Changing a minibinder against a topoisomerase C-terminal repeat protein

The target was a topoisomerase C-terminal repeat-containing protein from Arsenophonus sp., or possibly one domain of it: IGQNLKIDTATTHQTGSAMCCPNCDKALLDKPKLVVCEAQCGFKIWKTVCEKTLTTKQVETLVKKGKTGIIKGFKSKAGKNFDAALILKDKTTGAIKFEFENNREIT

The starting design was a helical minibinder of 94 residues: PSMREIKRMARRRERAIRRLRSRTSPTALREIERNLERAITLIQMTMDMILRDPNSRELERLINFLNYQYADLSMMRVRLMAILAARAAAANNQ

Folding the sequences together gives this model.
Amino acid sequence: IGQNLKIDTATTHQTGSAMCCPNCDKALLDKPKLVVCEAQCGFKIWKTVCEKTLTTKQVETLVKKGKTGIIKGFKSKAGKNFDAALILKDKTTGAIKFEFENNREIT
Amino acid sequence: PSMREIKRMARRRERAIRRLRSRTSPTALREIERNLERAITLIQMTMDMILRDPNSRELERLINFLNYQYADLSMMRVRLMAILAARAAAANNQ
């Protein structure tokens, strides 16, 4: 609340989002680096995953539908680019997992 | 662990997967895949424990580090599963 008040009033980045926590149905707060349940129930989604910053729409889809479509351009630490969908693995913590395309014909 | 060490570990794992492709029985590959799945699960459980402690810059860095490890192992597991599926398809065409 504190530092975010100095920037804007009543934008989707700064005050309660339209998203509801899948764990406890309270509002999700849309902060610069993560989306977190206002009730501090433990649910949170960090916006940056493997050097890819998720858009607000991607986070909303993950929360509402439990998975995204394929997101291109994730980077592994070894420097390989990879594409994957994200799946909401655990509604209580916001843990995610990758779902990879199975139709790669070559290594 | 440093970012250099994380990258070195990821490259070592990548080389190991390449060497398994042509030399290892389907039974051994399934055992390796199961061990990768266990490692991935442990990383996810570690992230779950950390997620209970909000509001730290060190927490963000640790989650980012664990997400890199998770992604790397998950890609290795997917490649291993593809190898297993190809071998199962070849066996079923007999």
């Amino acid at each position: 609340i504190g530092q975010n008040l100095k920037i804007d009033t009543a934008t989707t980045h700064q005050t309660g989002s339209a998203m509801c926590c899948p764990n406890c149905d309270k509002a999700l707060l849309d902060k610069p680096k993560l989306v977190v349940c206002e009730a501090q129930c433990g649910f949170k989604i960090w916006k940056t995953v493997c050097e890819k910053t998720l858009t607000t729409k991607q986070v909303e889809t993950l929360v509402k539908k439990g998975k995204t479509g394929i997101i291109k351009g994730f980077k592994s630490k070894a420097g390989k680019n990879f594409d994957a969908a994200l799946i909401l693995k655990d509604k209580t913590t916001g843990a995610i997992k990758f779902e990879f395309e199975n139709n790669r014909e070559i290594t | 662990p440093s970012m250099r060490e994380i990258k070195r570990m990821a490259r070592r794992r990548e080389r190991a997967i390449r060497r398994l492709r042509s030399r290892t029985s389907p039974t051994a590959l399934r055992e390796i895949e199961r061990n990768l799945e266990r490692a991935i699960t442990l990383i996810q459980m570690t992230m779950d424990m950390i997620l209970r402690d909000p509001n730290s810059r060190e927490l963000e860095r640790l989650i980012n580090f664990l997400n890199y490890q998770y992604a790397d192992l998950s890609m290795m597991r997917v490649r291993l599963m593809a190898i297993l599926a190809a071998r199962a398809a070849a066996a079923n065409n007999q």

The site spanned strands and loops of the target, with aromatic residues such as Trp46, Phe82, Phe98 and Phe100 lying among lysines such as Lys33, Lys44, Lys77 and Lys89. None of these binders was made or assayed, and all structures and outcomes are predictions. Each mutant was built from and compared with the baseline, meaning the best design up to that point.

The first mutant combined E60K and I63R in the binder's third helix, and it ranked worse than the starting design. Both changes added positive charge, which may have been unwelcome near a lysine-rich surface. Neither design could be placed reliably on the target, however, so no contact could explain the result.

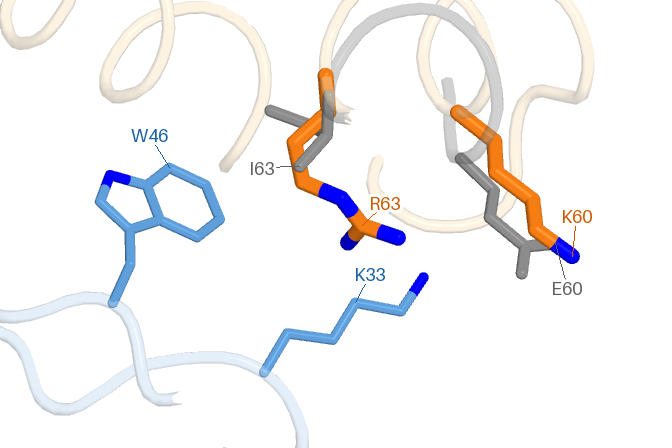
E60K and I63R with target Lys33 and Trp46, the old binder laid onto the new pose, with old side chains in gray, new ones in orange and target residues in blue. Only one of the repeated predictions is pictured each time, with dashes for its possible hydrogen bonds; some don't hold up in repeat predictions, and the text doesn't count them.

Q44R, in the second helix, also ranked worse. A neutral amide became a longer, positive side chain, and the binder's placement remained uncertain.

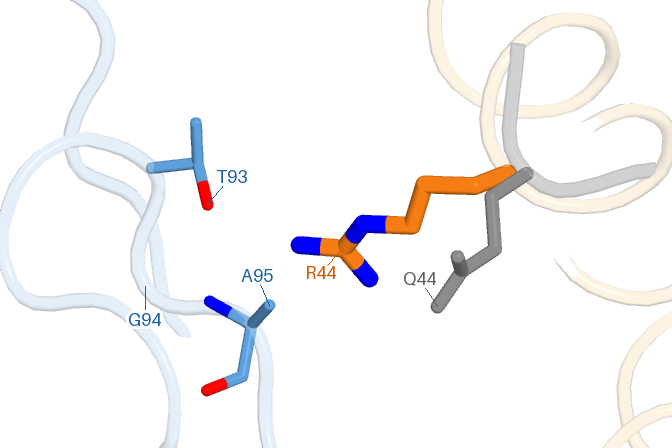
Q44R with target Thr93, Gly94 and Ala95, the old binder laid onto the new pose.

A71K lowered the ranking as well. It replaced a methyl group on the third helix with a long, charged side chain, again without a dependable model of the complex to show why this hurt.

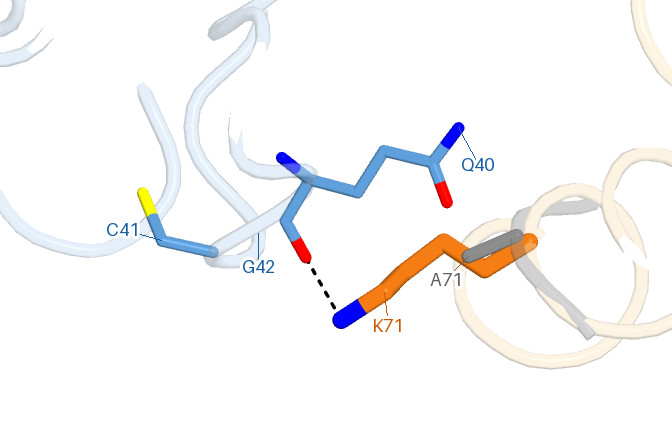
A71K with target Gln40, Cys41 and Gly42, the old binder overlaid on the new pose.

With N64H, in the third helix, the design ranked far better and became the baseline. The binder now took a well-defined position, with its His64 grazing target Trp46 and Thr48. An imidazole ring may suit a neighboring tryptophan better than a small amide does, although such light contact hardly explained so large a gain.

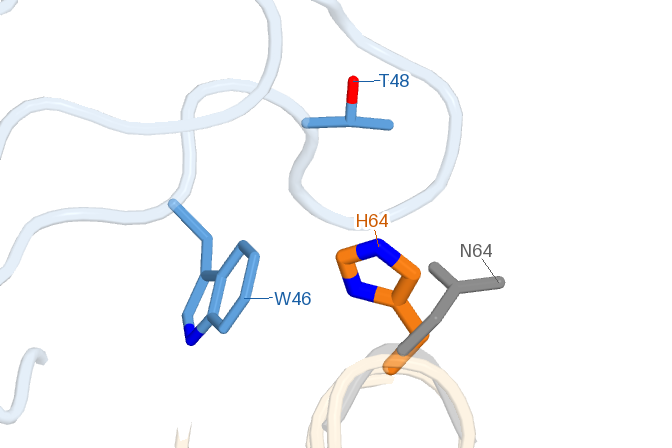
N64H beside target Trp46 and Thr48.

L51H, in the second helix, ranked worse than this new baseline. Binder Leu51 had rested against target Thr93 and Ala95, with a backbone hydrogen bond to target Lys44. Histidine kept that bond but lost the packing, and binder Ser56 lost its hydrogen bond to Lys44. The polar ring was probably a poor substitute for an aliphatic side chain, even though some close approaches between like charges also disappeared.

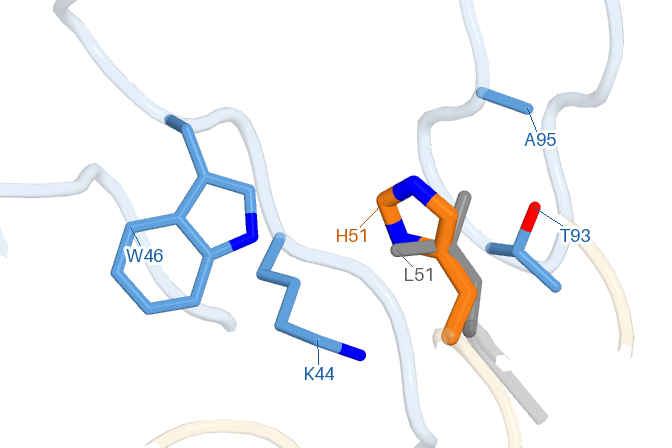
L51H with target Lys44, Trp46, Thr93 and Ala95.

The Y70R mutant ranked far worse. Binder Tyr70, in the third helix, had lain against target Lys97 and Phe98 and hydrogen-bonded to the backbone of Phe98. With arginine, the binder no longer had a clear placement, plausibly because a flexible positive group beside a lysine could not stand in for the ring.

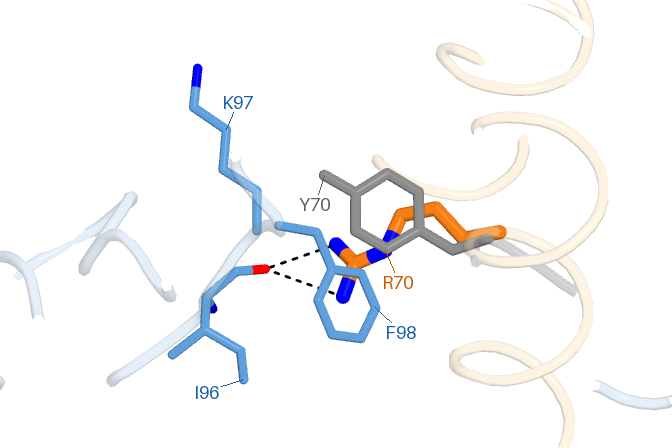
Y70R with target Ile96, Lys97 and Phe98.

I63K, also in the third helix, ranked far worse too. Binder Ile63 had packed against target Trp46, whereas the lysine mutant could not be positioned with confidence. A nonpolar side chain probably suited the indole better than a charge, which would also fit the earlier mutant containing I63R.

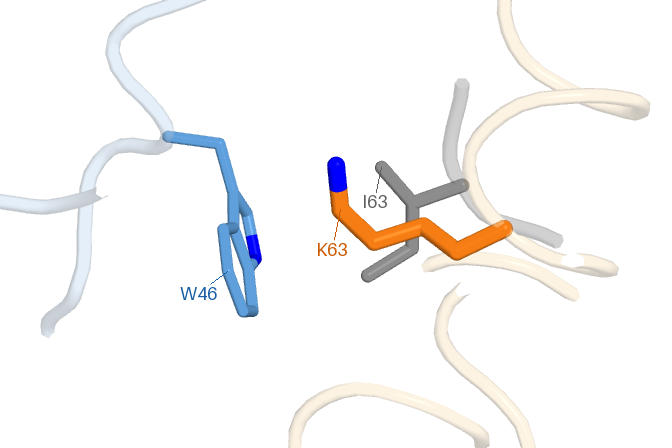
I63K beside target Trp46.

Y70F sent the ranking far below the baseline. Phenylalanine kept the ring and lacked only the hydroxyl, yet the modelled complex became unreliable. Together with Y70R, this suggested that the position needed both the ring and the hydroxyl that it held toward the backbone of target Phe98.

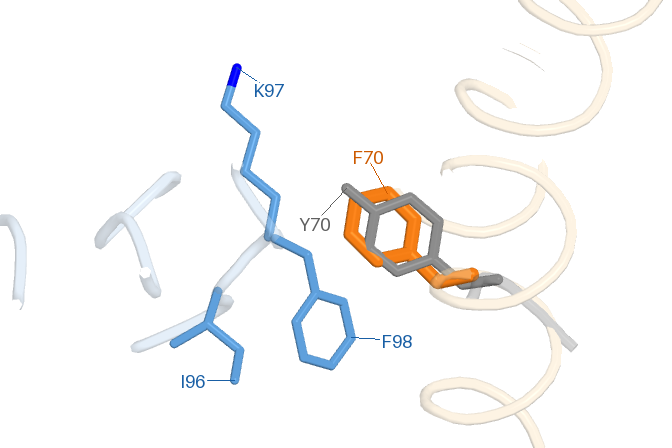
Y70F with target Ile96, Lys97 and Phe98.

R52H, in the second helix, ranked far worse. Binder Arg52 had formed a salt bridge with target Asp90 and leaned on Thr93, and the mutant had no trustworthy placement. Histidine, shorter and mostly uncharged, presumably could not maintain that pairing.

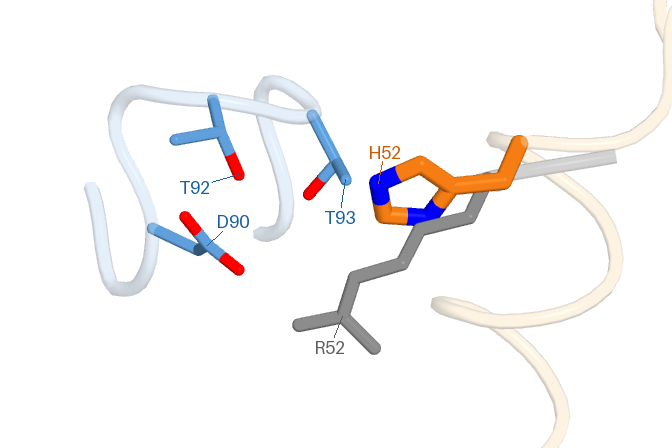
R52H with target Asp90, Thr92 and Thr93.

A mutant pairing R23E, in a loop, with F65D, in the third helix, ranked better, and both changes joined N64H in the baseline. Neither position touched the target consistently before or after, and binder Ile63 even lost its packing against target Trp46. The contacts therefore did not explain the gain. A more negative binder may have complemented the target's lysines at a distance, but neither change could be credited alone.

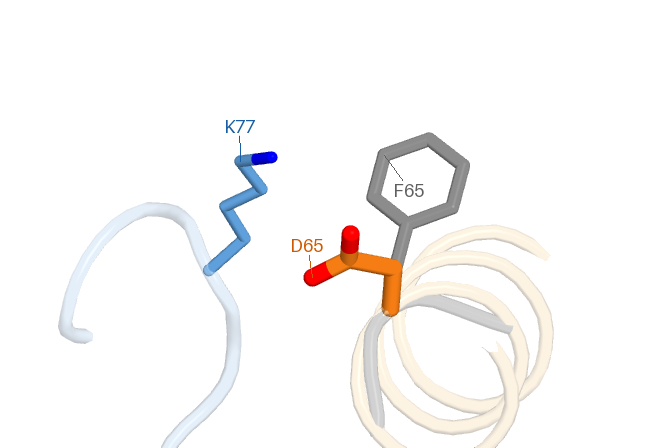
F65D with target Lys77.

A39V, in the second helix, ranked far better and was carried forward. Neither alanine nor valine made lasting contact with the target, but the binder shifted its position. Binder Glu14 gained a salt bridge with target Lys77, while binder Glu37 paired with target Lys89 and binder Ile40 packed against that same lysine. In exchange, binder Asp48 gave up a salt bridge with Lys89, and binder Leu51 lost its backbone hydrogen bond to target Lys44 and its packing against Thr93. The bulkier valine may have acted indirectly, by adjusting how the helices sat together.

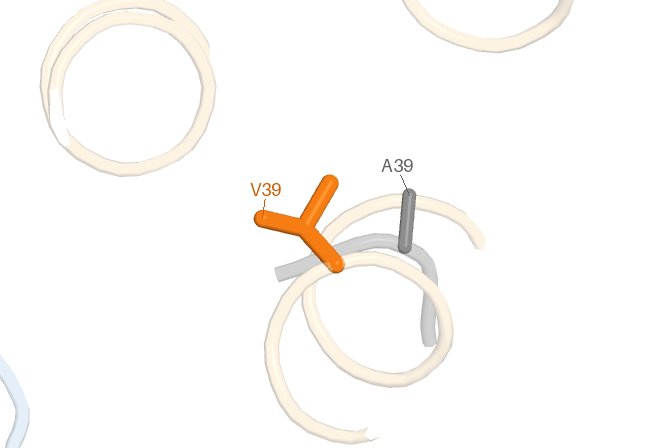
A39V, the old binder laid onto the new pose, with no target residue near enough to draw.

E14T in the first helix and I40L in the second together left the ranking about level, so neither was kept. Threonine lost the salt bridge to target Lys77, while leucine stayed against target Lys89 and also reached Ala95. Binder Gln44 gained packing and a hydrogen bond at target Thr93, and binder Leu51 came against target Lys44. These gains may have offset the loss, or the salt bridge may have mattered little.

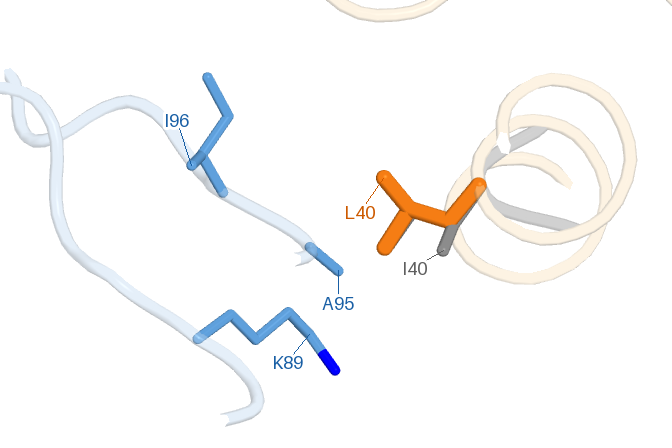
I40L with target Lys89, Ala95 and Ile96.

M47Y, in the second helix, ranked far worse. Binder Met47 had lain along target Lys44, Ile45 and Trp46, but tyrosine sat against Thr93 and Ala95 instead. Binder Gln44 and Asp48 lost their polar contacts with target Lys44, and binder Leu51 left target Leu34. Flexible methionine apparently fitted this strand in a way that a broad, rigid ring could not.

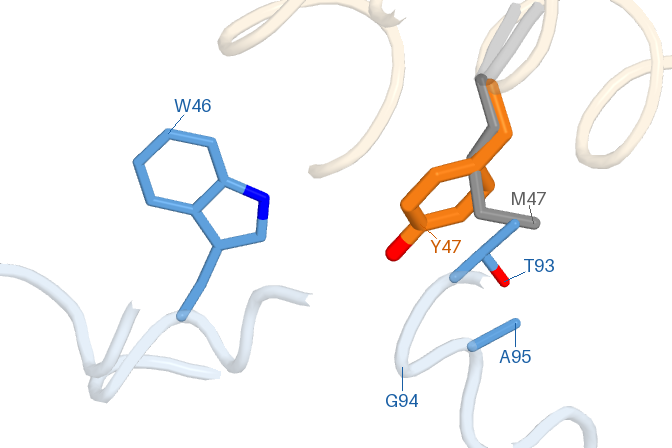
M47Y with target Trp46, Thr93, Gly94 and Ala95, the old binder overlaid on the new pose.

With E37D, also in the second helix, the design ranked far worse. Aspartate kept the charge but was one methylene shorter, and the salt bridge to target Lys89 vanished. On the next helix, binder His64 lost its hydrogen bond to target Trp46 and its packing against Thr48. The acid's reach thus seemed to help seat other parts of the binder.

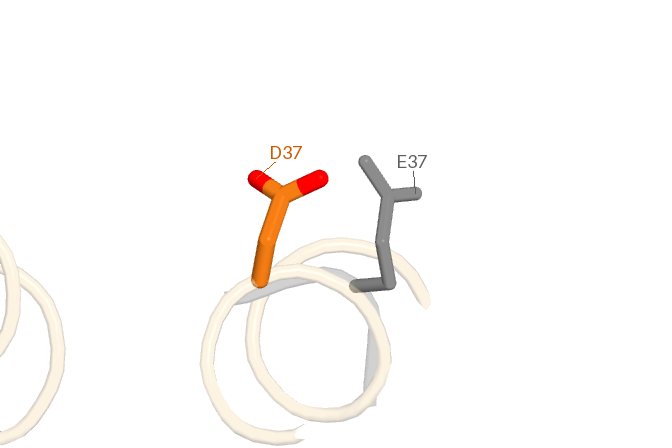
E37D, the old binder laid onto the new pose, with no target residue close enough to show.

The third-helix pair V78A and R79Y ranked about the same as the baseline and was not adopted. Alanine still met target Phe100, as valine had. Binder Arg79 had only brushed target Ile106 and Thr107, and tyrosine brushed Ile106 alone, while binder Tyr70 gained a hydrogen bond to the backbone of target Ile96. This edge of the interface appeared fairly tolerant.

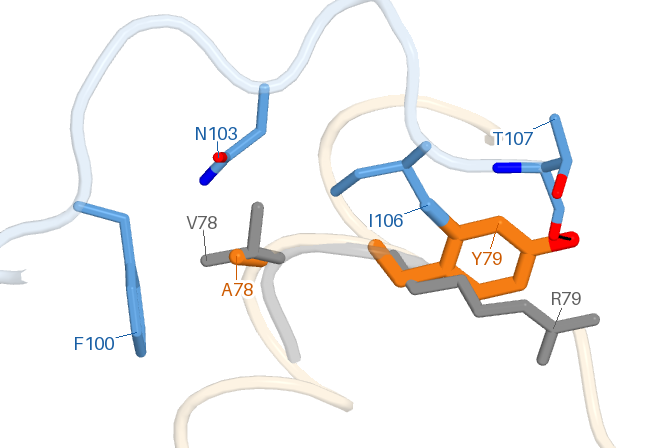
V78A and R79Y with target Phe100, Asn103, Ile106 and Thr107.

R57K made no real difference to the ranking, and the baseline stood. This third-helix position kept its positive charge and had no persistent target contact with either side chain, which probably explained the tie.

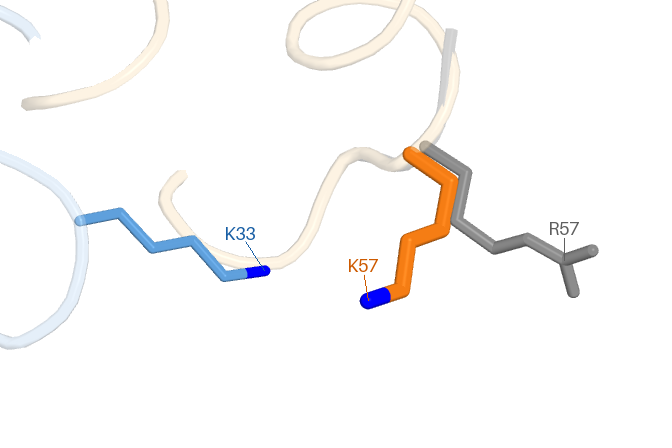
R57K with target Lys33.

Combining D48A in the second helix with V78L in the third gave a mutant that ranked far worse. Alanine removed the salt bridge to target Lys44, while leucine stayed on target Phe100 and added Asn102. The binder moved, making new contacts through its Met47, Ile50 and Tyr70, but its Glu14 parted from target Lys77, and its Glu37 and Ile40 from target Lys89. The missing acid was a plausible cause, though the larger leucine could also have contributed.

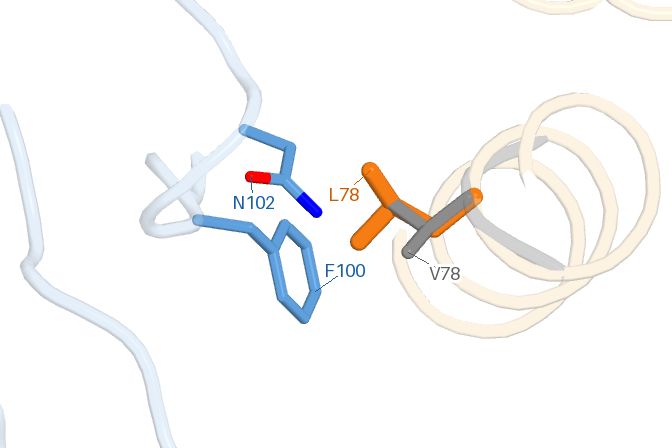
V78L with target Phe100 and Asn102, the old binder overlaid on the new pose.

D48A with Y68S, in the third helix, likewise ranked far worse. The salt bridge to target Lys44 was lost again. Binder Tyr68 had packed against target Cys50, Ser76 and Lys77 and hydrogen-bonded to Glu51, whereas serine only touched Lys77 and bonded to its backbone. As the binder shifted, its Asp65 paired with target Lys77, but its Arg21 approached the like charge of target Lys80, and its Glu14, Glu37 and Gln44 lost their bonds to lysines. The repeated drop pointed toward binder Asp48, although D48A was never tried alone.

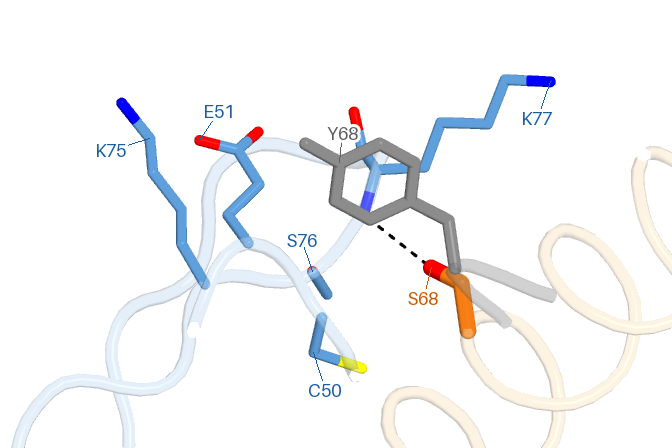
Y68S with target Cys50, Glu51, Lys75, Ser76 and Lys77.

The best design overall carried R23E, A39V, N64H and F65D. It ranked far better than the start and had a confidently predicted interface. Its sequence was: PSMREIKRMARRRERAIRRLRSETSPTALREIERNLERVITLIQMTMDMILRDPNSRELERLIHDLNYQYADLSMMRVRLMAILAARAAAANNQ

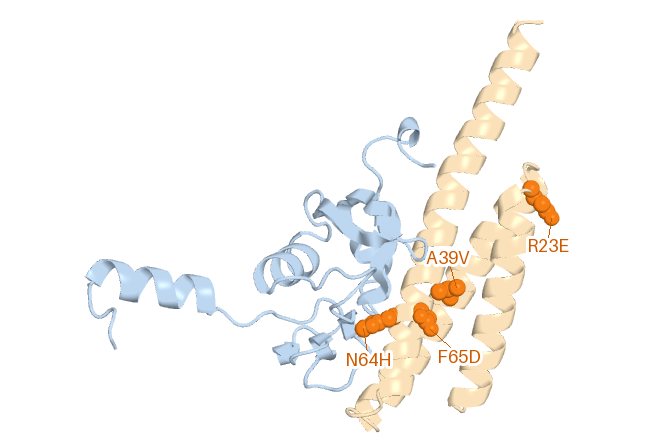
The whole final complex, with the target in pale blue, the binder in pale orange and the side chains that differ from the start as orange spheres.

For this target, the predictions favored a nonpolar center built from the binder's second and third helices. Binder Met47, Ile50 and Ile63 gathered around target Trp46, with His64 supplying a ring that both packed and hydrogen-bonded there, and binder Leu51 covered target Leu34 and Val36. Binder Tyr68 lay against target Cys50, Ser76 and Lys77, and binder Tyr70 against Lys97 and Phe98. Tyrosine was preferred at position 70, although its backbone hydrogen bond was absent from the final model. Farther along, the small or flexible side chains of binder Ala71, Ser74, Met75 and Val78 met the patch formed by target Phe82, Phe98 and Phe100.

Around that center, the predictions favored acids that could reach the target's lysines. The clearest case was glutamate at binder position 37 for target Lys89. Binder Asp48, alongside Gln44, probably mattered for target Lys44, while binder Glu60 and Glu14 paired with Lys33 and Lys77 with less certain benefit. The models argued against new positive charges on the binding face, a bulky ring at binder position 47, histidine at 51 or 52, and a shortened acid at 37. They also favored valine at 39 and the acidic pair at 23 and 65, so positions outside the contact surface deserved attention too.